The target is a bacterial CHRD domain-containing protein, possibly a single domain of it: MGHLFLESETRQLQKDEIAGRVTTDRQSSWFSGHFPDNPILPGIAQLKMVADLIAASRDDGRHMTGLSRVKFRKIVKPGEILDIFATFVQIKEQYVFRITSGTDEVCSGVILFAKKNTL

The starting design is a 71-residue minibinder: NIKKRTERMKIEKEGRKFNVEIRYRGLEATVYVKELDEKGEVINRVEYEYGAGAPMDSIDSILDLIIEHMR

Predicted starting complex, target first:
Amino acid sequence: MGHLFLESETRQLQKDEIAGRVTTDRQSSWFSGHFPDNPILPGIAQLKMVADLIAASRDDGRHMTGLSRVKFRKIVKPGEILDIFATFVQIKEQYVFRITSGTDEVCSGVILFAKKNTL
Amino acid sequence: NIKKRTERMKIEKEGRKFNVEIRYRGLEATVYVKELDEKGEVINRVEYEYGAGAPMDSIDSILDLIIEHMR
Repeated sequence: MGHLFLESETRQLQKDEIAGRVTTDRQSSWFSGHFPDNPILPGIAQLKMVADLIAASRDDGRHMTGLSRVKFRKIVKPGEILDIFATFVQIKEQYVFRITSGTDEVCSGVILFAKKNTL
Repeated sequence: NIKKRTERMKIEKEGRKFNVEIRYRGLEATVYVKELDEKGEVINRVEYEYGAGAPMDSIDSILDLIIEHMR
């Protein structure tokens, strides 16, 4: 996963909120073949960045179990700085997230994060 | 008049079964993926909306994310 997270300003805003900042550089494998002479960060890479941020902030055995309402609004090029915000909604065991580049929202959606059932 | 079309496909990958629907509206596209168990019940869902100018991820990469990260 190239540069998924560079620690520059990671903040725990409240117990159920997290924020992270990620920069992708041109050398990241995410841009290989996507696309020749027009590198664009895939939507899937953005989702993995959010999932990794959430997983890094939790130590309770939860993992991603679903994705819903994911919207990719704008392209992301190498070198853009992405701000990721995620809020845990306890009733549904899910994070509502958004990713911005400057003032532009580039992606938003819902990630389900649930515990393994071991009964 | 916004140009609309729908593509549907059934894909089996790594022993897992997926129904994929792509709805195009003008320059936008929405991808719905339902994963089915052996009884035909939906066990995973993904909905990705790609706005104008945002290239759609390949279906193969979308399925790989489900396979790698869900159930």

The site on the target comprises a largely strand-like stretch from Met64 to Phe72, a helix bearing Gly43, Ile44 and Lys48, and loops that contribute Phe35, Ile40 and Ile75. The binder pairs its fourth strand with the target's strand, lays the following loop against target Phe35, Ile40 and Gly43, and sets its helix against the target's helix.

All structures and outcomes here are computed, and none has experimental confirmation. Each variant is made from and compared with the reference, the best design so far, which at first is the starting design.

Q: Would changing Tyr50 to Phe, Asp57 to Thr and Glu68 to Tyr be expected to raise or lower binding?

A: Lower it, most likely. In the reference, Tyr50 rests on target Phe72, Asp57 hydrogen-bonds to the backbone of target Gly43 and Ile44, and Glu68 forms a salt bridge with target Lys48. Removing both acids may cost those polar contacts, but the variant cannot be placed reliably on the target.

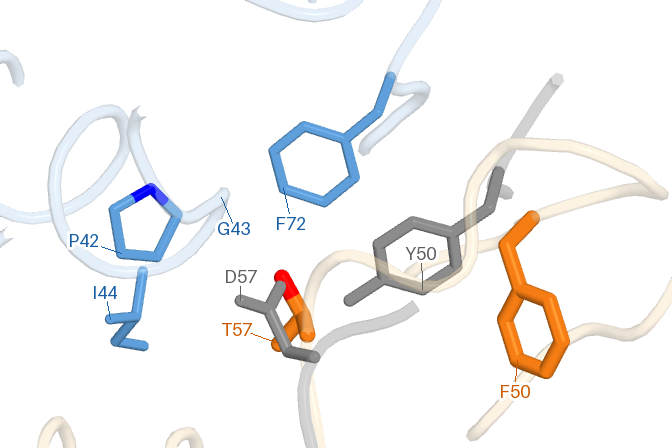
Asp57 to Thr and Tyr50 to Phe, with old side chains gray, new ones orange, and target residues, including Gly43, Ile44 and Phe72, blue. These views use one predicted model apiece and draw its polar contacts as dashes; the text counts only contacts that most of the models share.

Q: True or false: with Val46 to Arg and Tyr50 to Asn, the binder is predicted to bind less tightly than the reference?

A: True, by a wide margin. Val46 and Tyr50 lie against target Leu67 and Phe72, hydrophobic partners that probably suit polar replacements poorly. The variant's position is too uncertain to confirm this.

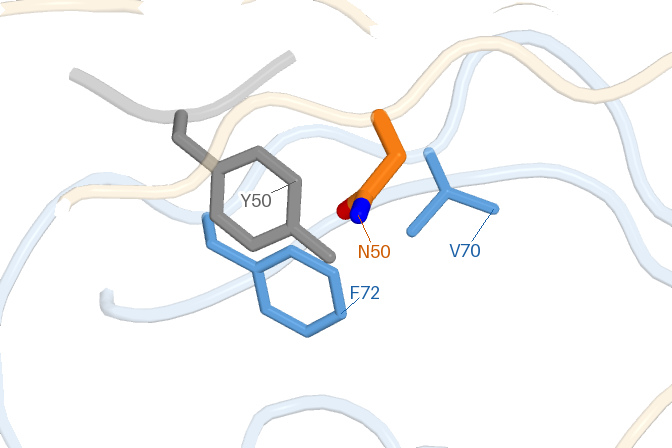
Tyr50 to Asn, laid onto the reference's pose, near target Val70 and Phe72.

Q: Does Arg71 to Asn make a better, worse or equivalent predicted binder?

A: A better one, and it becomes the reference. Arg71, at the binder's tail, has no steady partner, while Asn71 grazes target His63 and Met64. Such faint contact does not really explain the gain.

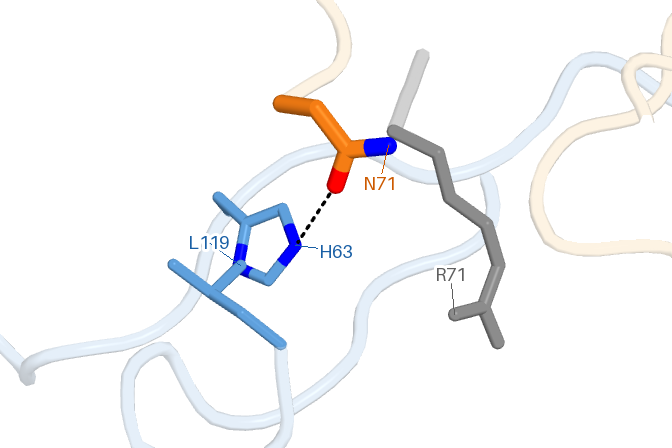
Arg71 to Asn, with target His63 and Leu119.

Q: Would one anticipate weaker predicted binding from Glu47 to Tyr, Glu49 to Met and Ser61 to Phe?

A: Yes, binding is predicted to be much weaker. In the reference, the backbones of the two glutamates pair with target Leu67, Val70 and Phe72, and Ser61 sits against target Ile44. No dependable arrangement emerges for the variant, so the blame cannot be divided.

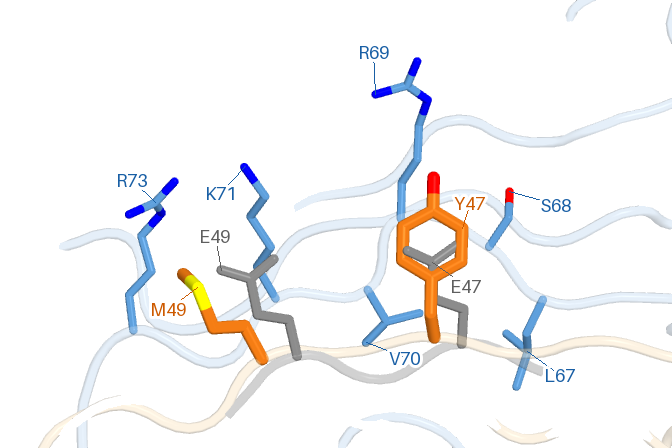
Glu47 to Tyr and Glu49 to Met, along target Leu67 to Lys71.

Q: Is Glu47 to Met predicted to hurt or help binding?

A: To hurt it badly. Met47 keeps the backbone hydrogen bonds to target Leu67 and Val70 and leans on target Arg69. Since the strand pairing survives, a plausible cause is the loss of negative charge near that arginine.

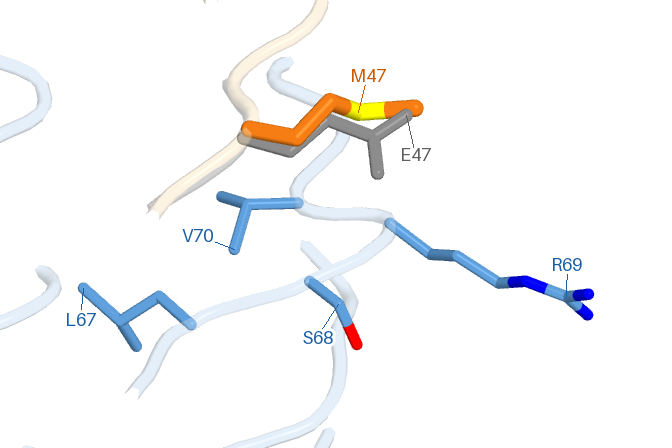
Glu47 to Met, beside target Leu67, Arg69 and Val70.

Q: Should we expect Ile67 to Asp with Met70 to Phe to raise or lower binding?

A: Most likely lower it, and sharply. Met70 lies along target Met64 to Leu67, where a rigid ring may fit less well. The binder's Ile67 has no steady target contact, though aspartate could unsettle its helix. Without a trustworthy pose, both ideas remain conjecture.

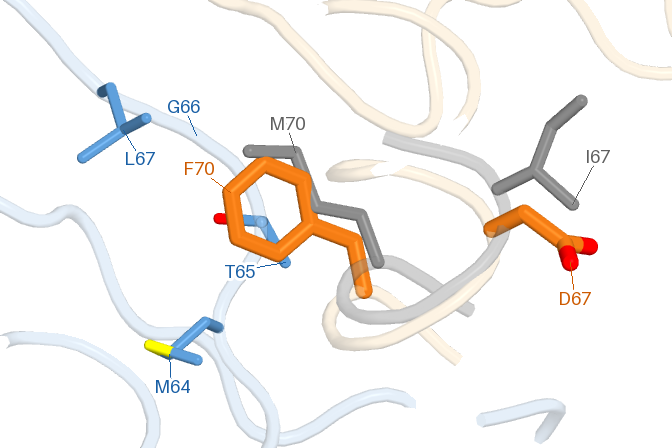
Met70 to Phe and Ile67 to Asp, with target Met64 to Leu67.

Q: True or false: Glu47 to Val, Glu49 to Ile and Ala54 to Arg together weaken predicted binding?

A: True, greatly. The glutamates pair with the target's strand, and Ala54 in the loop brushes target Phe72 and Ile75. Valine and isoleucine generally suit strands, but these changes make the binder more positive near target Arg69 and Lys71. That may matter, although the variant's contacts are unresolved.

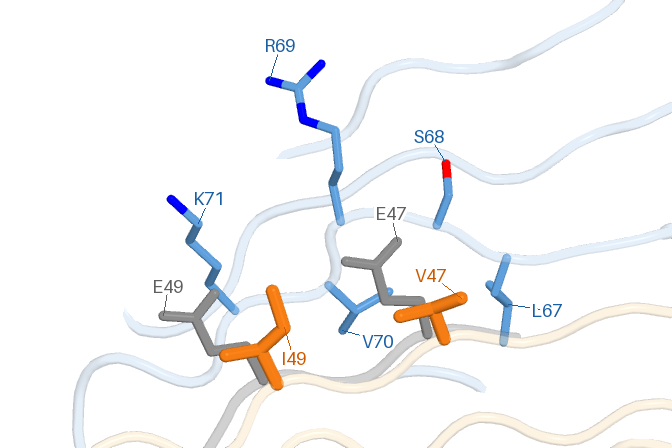
Glu47 to Val and Glu49 to Ile, opposite target Arg69, Val70 and Lys71.

Q: How does Glu47 to Tyr alone fare in prediction: better, worse or equivalent?

A: Far worse. Tyr47 lies against target Arg69 and keeps its backbone bond to target Val70, but loses the one to target Leu67. The bond between binder Arg45 and target Thr65 also goes. Besides removing a charge, tyrosine seems to loosen the strand pairing.

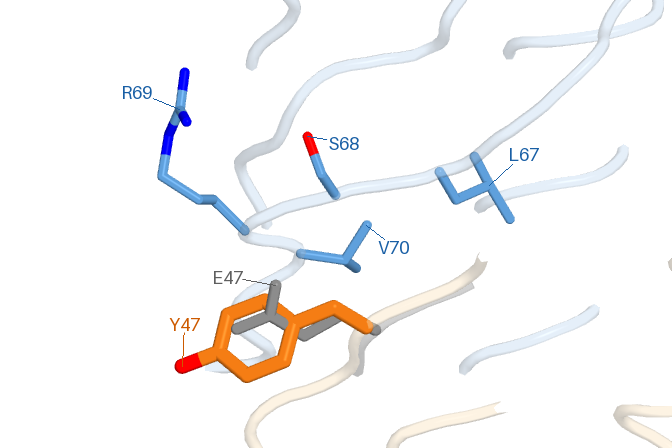
Glu47 to Tyr, beside target Leu67, Arg69 and Val70.

Q: Would one anticipate poorer modelled binding from Ile43 to Gln, Glu49 to Trp and Ser61 to Trp?

A: No, far better binding is predicted, and this variant becomes the reference. Gln43, like the isoleucine, only skims target Thr65. Trp49 keeps the backbone bonds to target Val70 and Phe72 and still rests on target Lys71, whose long side chain can suit an aromatic face. Trp61 reaches beyond target Ile44 to His34 and Pro42. Elsewhere, binder Tyr48 loses contact with target Leu47 and Leu67. The added ring surface may explain the gain, but no change is isolated.

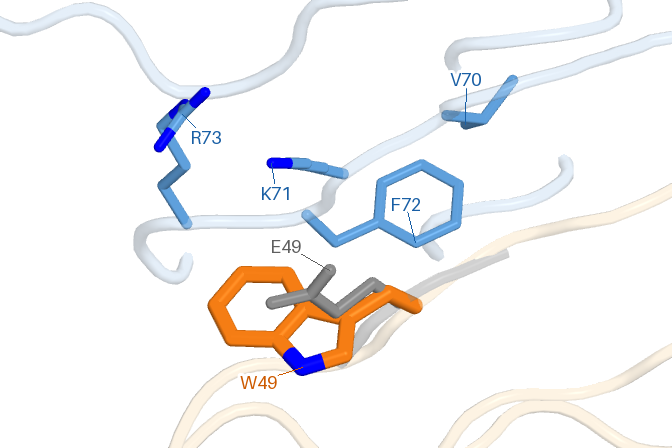
Glu49 to Trp, with target Val70, Lys71, Phe72 and Arg73.

Q: Do Tyr48 to Leu and Trp61 to Ser hurt or help modelled binding?

A: They help, and both are carried forward. Leu48 retains target Val70 and Phe72 while giving up Ile44, which the restored Ser61 only grazes. Binder Trp49 and Ala54 now settle against target Phe72, and Glu47 gains a hydrogen bond to the backbone of target Arg69. The smaller side chains may let the strand seat better, and Trp61 appears dispensable in this setting.

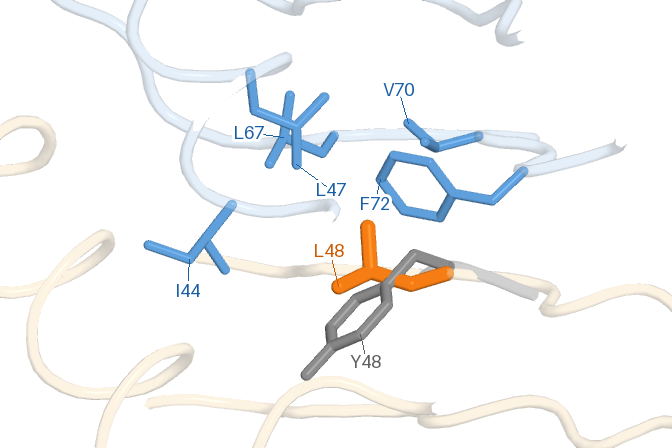
Tyr48 to Leu, among target Ile44, Leu47, Leu67, Val70 and Phe72.

Q: Would Glu47 to Gln, Leu48 to Tyr and Glu68 to Met be expected to raise or lower binding?

A: Lower it, most likely by a lot. Gln47 keeps the strand pairing but loses the bond to target Arg69, and Met68 cannot form the salt bridge with target Lys48. Tyr48 adds target Leu47 and Leu67 as partners, while Trp49 stops packing against target Phe72. The extra hydrophobic contact apparently fails to offset the losses.

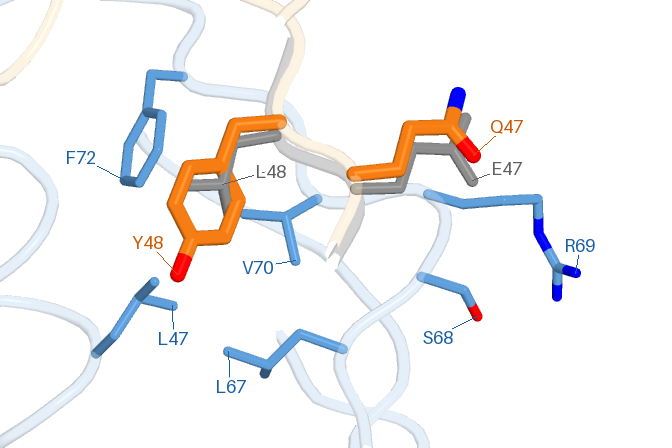
Leu48 to Tyr and Glu47 to Gln, with target Leu47, Leu67, Arg69 and Phe72.

Q: True or false: the variant with Glu47 to Lys, Leu65 to Lys and Asn71 to Gly is computed to bind less tightly?

A: True, much less tightly. Lys47 loses the bonds to target Arg69 and Val70, and Lys65 keeps target Ile44 but leaves Lys48. Gly71 makes only glancing contact with target His63 and Met64. Both new lysines bring positive charge near positive target residues, so repulsion is a reasonable inference.

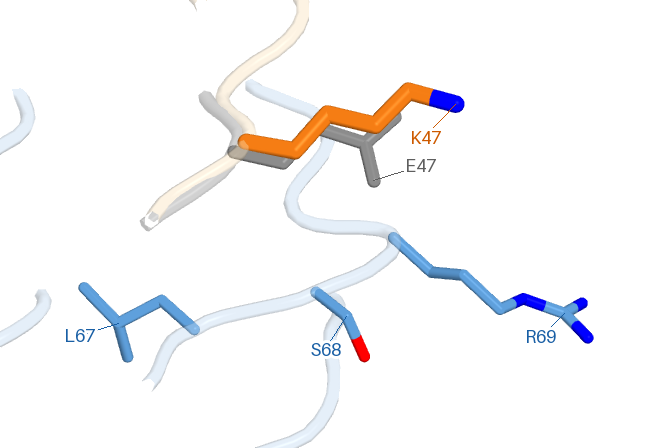
Glu47 to Lys, beside target Leu67, Ser68 and Arg69.

Q: Is the predicted binder better, worse or equivalent after Gly53 to Val and Pro55 to Tyr?

A: About equivalent, so the reference stands. Tyr55 keeps proline's contacts with target Phe35 and Ile40, adds Ile75, and hydrogen-bonds to target Asn38. Meanwhile Val53 loses glycine's light touch on target Ile75, and Ala54 comes away from target Phe72. The gains and losses in this loop may cancel.

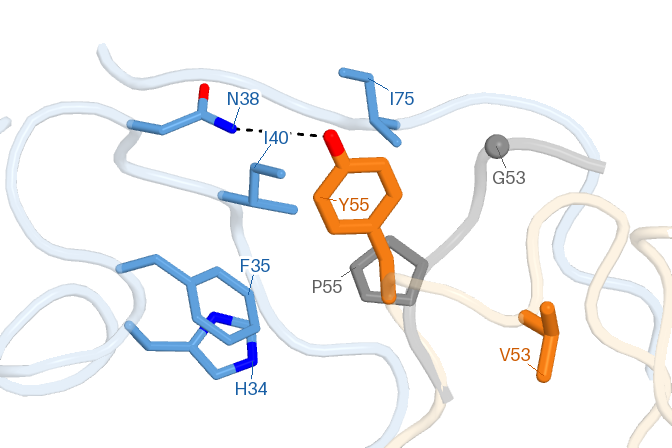
Pro55 to Tyr and Gly53 to Val, with target Phe35, Asn38, Ile40 and Ile75.

Q: Would binding be expected to weaken with Tyr50 to Gly, Gly51 to Glu and Ala54 to Gly?

A: Yes, it is predicted to be far weaker. All three original residues engage target Phe72, Tyr50 and Ala54 by packing and Gly51 through a backbone hydrogen bond. Of these contacts only a trace at Gly50 remains, and binder Pro55 shifts from target Phe35 and Ile40 toward Gly43 and Phe72. The fit around that phenylalanine appears to matter.

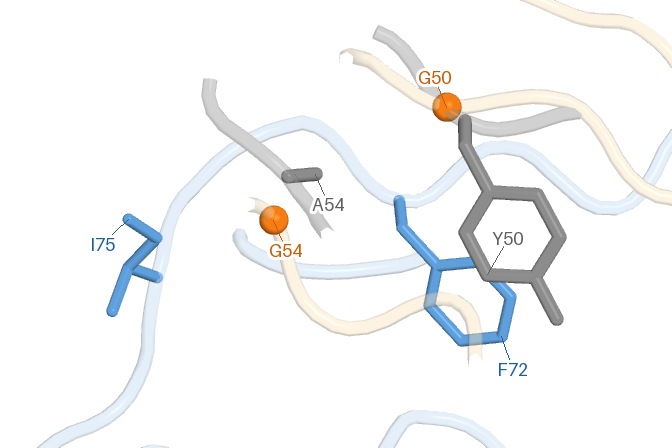
Ala54 to Gly and Tyr50 to Gly, near target Phe72 and Ile75.

Q: Is Asp57 to Gln expected to hurt or help binding?

A: To hurt it. Asp57 bonds to the backbone of target Gly43 and Ile44 at the start of a helix, where exposed amide groups generally welcome a short acidic side chain. The longer, neutral Gln57 touches target Pro42 but keeps only the bond to Gly43, and binder Pro55 slips off target Phe35 and Ile40. Glutamine probably caps this helix less well.

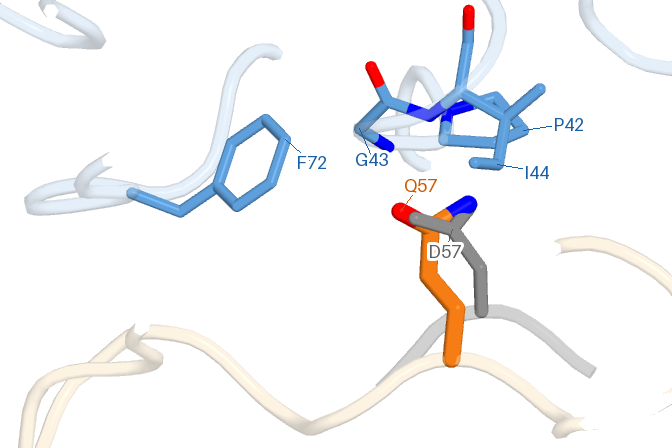
Asp57 to Gln, with target Pro42, Gly43 and Ile44.

Q: Would Val46 to Phe, Glu47 to Asn and Asp57 to Ser raise or lower predicted binding?

A: Lower it, most likely steeply. Phe46 spreads from target Leu67 onto Thr65 and Gly66. However, Asn47 loses the bonds to target Arg69 and Val70, and Ser57 touches target Ile44 without capping the helix. The missing hydrogen bonds plausibly outweigh the broader packing.

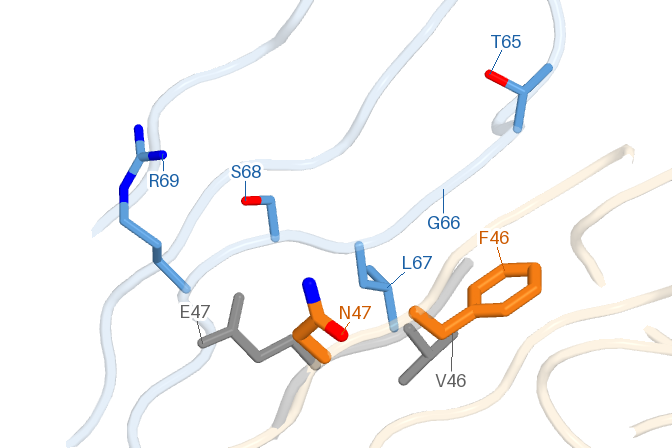
Glu47 to Asn and Val46 to Phe, along target Thr65 to Arg69.

Q: True or false: Arg45 to Lys, Leu65 to Phe and His69 to Ile loosen modelled binding?

A: False; it is roughly equal, and the reference stays. Lys45 preserves the backbone bonds to target Thr65 and Leu67 and adds contact with target Leu112. Phe65 keeps target Lys48 and trades Ile44 for Leu47 and Leu67, while Ile69 retains target Lys48 and Met64. These positions seem to allow some latitude.

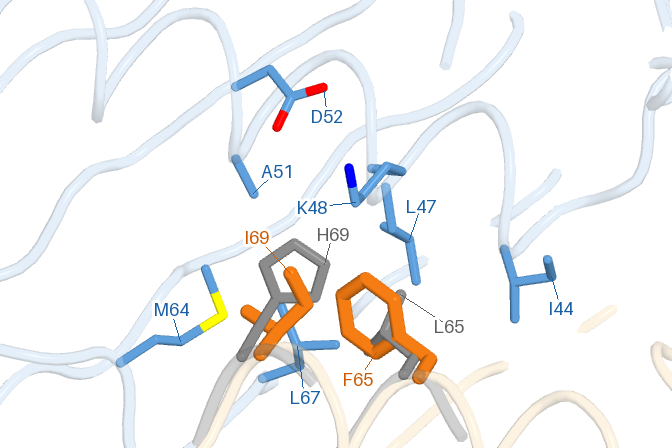
Leu65 to Phe and His69 to Ile, with target Ile44, Leu47, Lys48, Met64 and Leu67.

Q: Do Tyr50 to Gln, Asp57 to Asn and Asn71 to Thr give a better, worse or equivalent predicted binder?

A: A much worse one. Gln50 scarcely reaches target Phe72, Trp49 loses its packing against target Phe72 and Arg73, and Glu47 loses its bond to target Arg69. Asn57 keeps aspartate's hydrogen bonds without its charge, and Thr71 gains a backbone bond to target Lys116. The lost ring, the lost charge or both could be responsible.

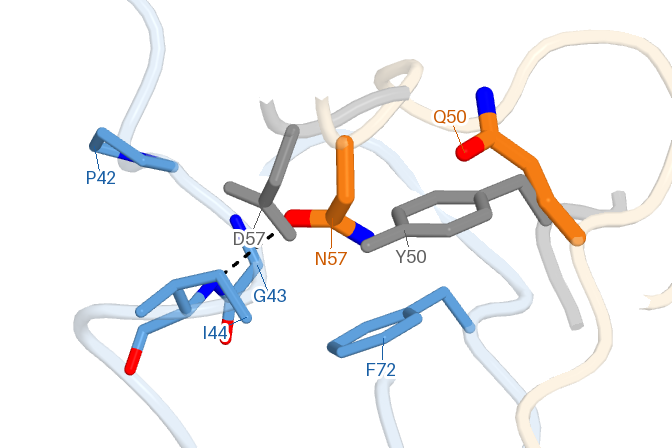
Asp57 to Asn and Tyr50 to Gln, with target Gly43, Ile44 and Phe72.

The best design overall carries Ile43 to Gln, Tyr48 to Leu, Glu49 to Trp and Arg71 to Asn, and is predicted to bind far better than the start: NIKKRTERMKIEKEGRKFNVEIRYRGLEATVYVKELDEKGEVQNRVELWYGAGAPMDSIDSILDLIIEHMN

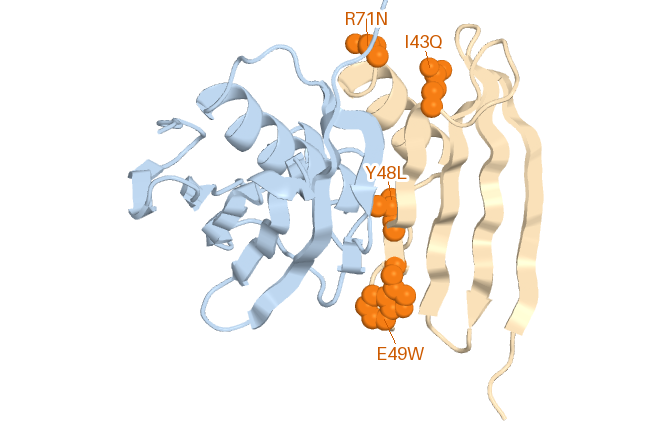
The final complex, with the target pale blue, the binder pale orange, and side chains that differ from the start as orange spheres.

Against this target, the predictions favor a binder whose residues 45 to 51 pair backbone to backbone with target Thr65, Leu67, Val70 and Phe72. They favor glutamate at binder position 47, near target Arg69: every variant replacing it fares far worse, including those that change nothing else. Around target Phe72 they favor hydrophobic and aromatic side chains, namely binder Leu48, Trp49 and Tyr50, followed by the small Gly51 and Ala54, although this evidence comes from combined changes.

Beyond the strand, the predictions favor a short acid, Asp57, capping the target's helix. The best design also keeps Glu68 opposite target Lys48, and nonpolar Val46 and Met70 against target Leu67. Binder positions 45, 53, 55, 65 and 69 tolerate the combinations tried. What the predictions discourage is removing the acids at 47 and 57, adding positive charge near target Arg69 or Lys48, stripping the ring from position 50, and gaining packing at the expense of hydrogen bonds to the target's backbone.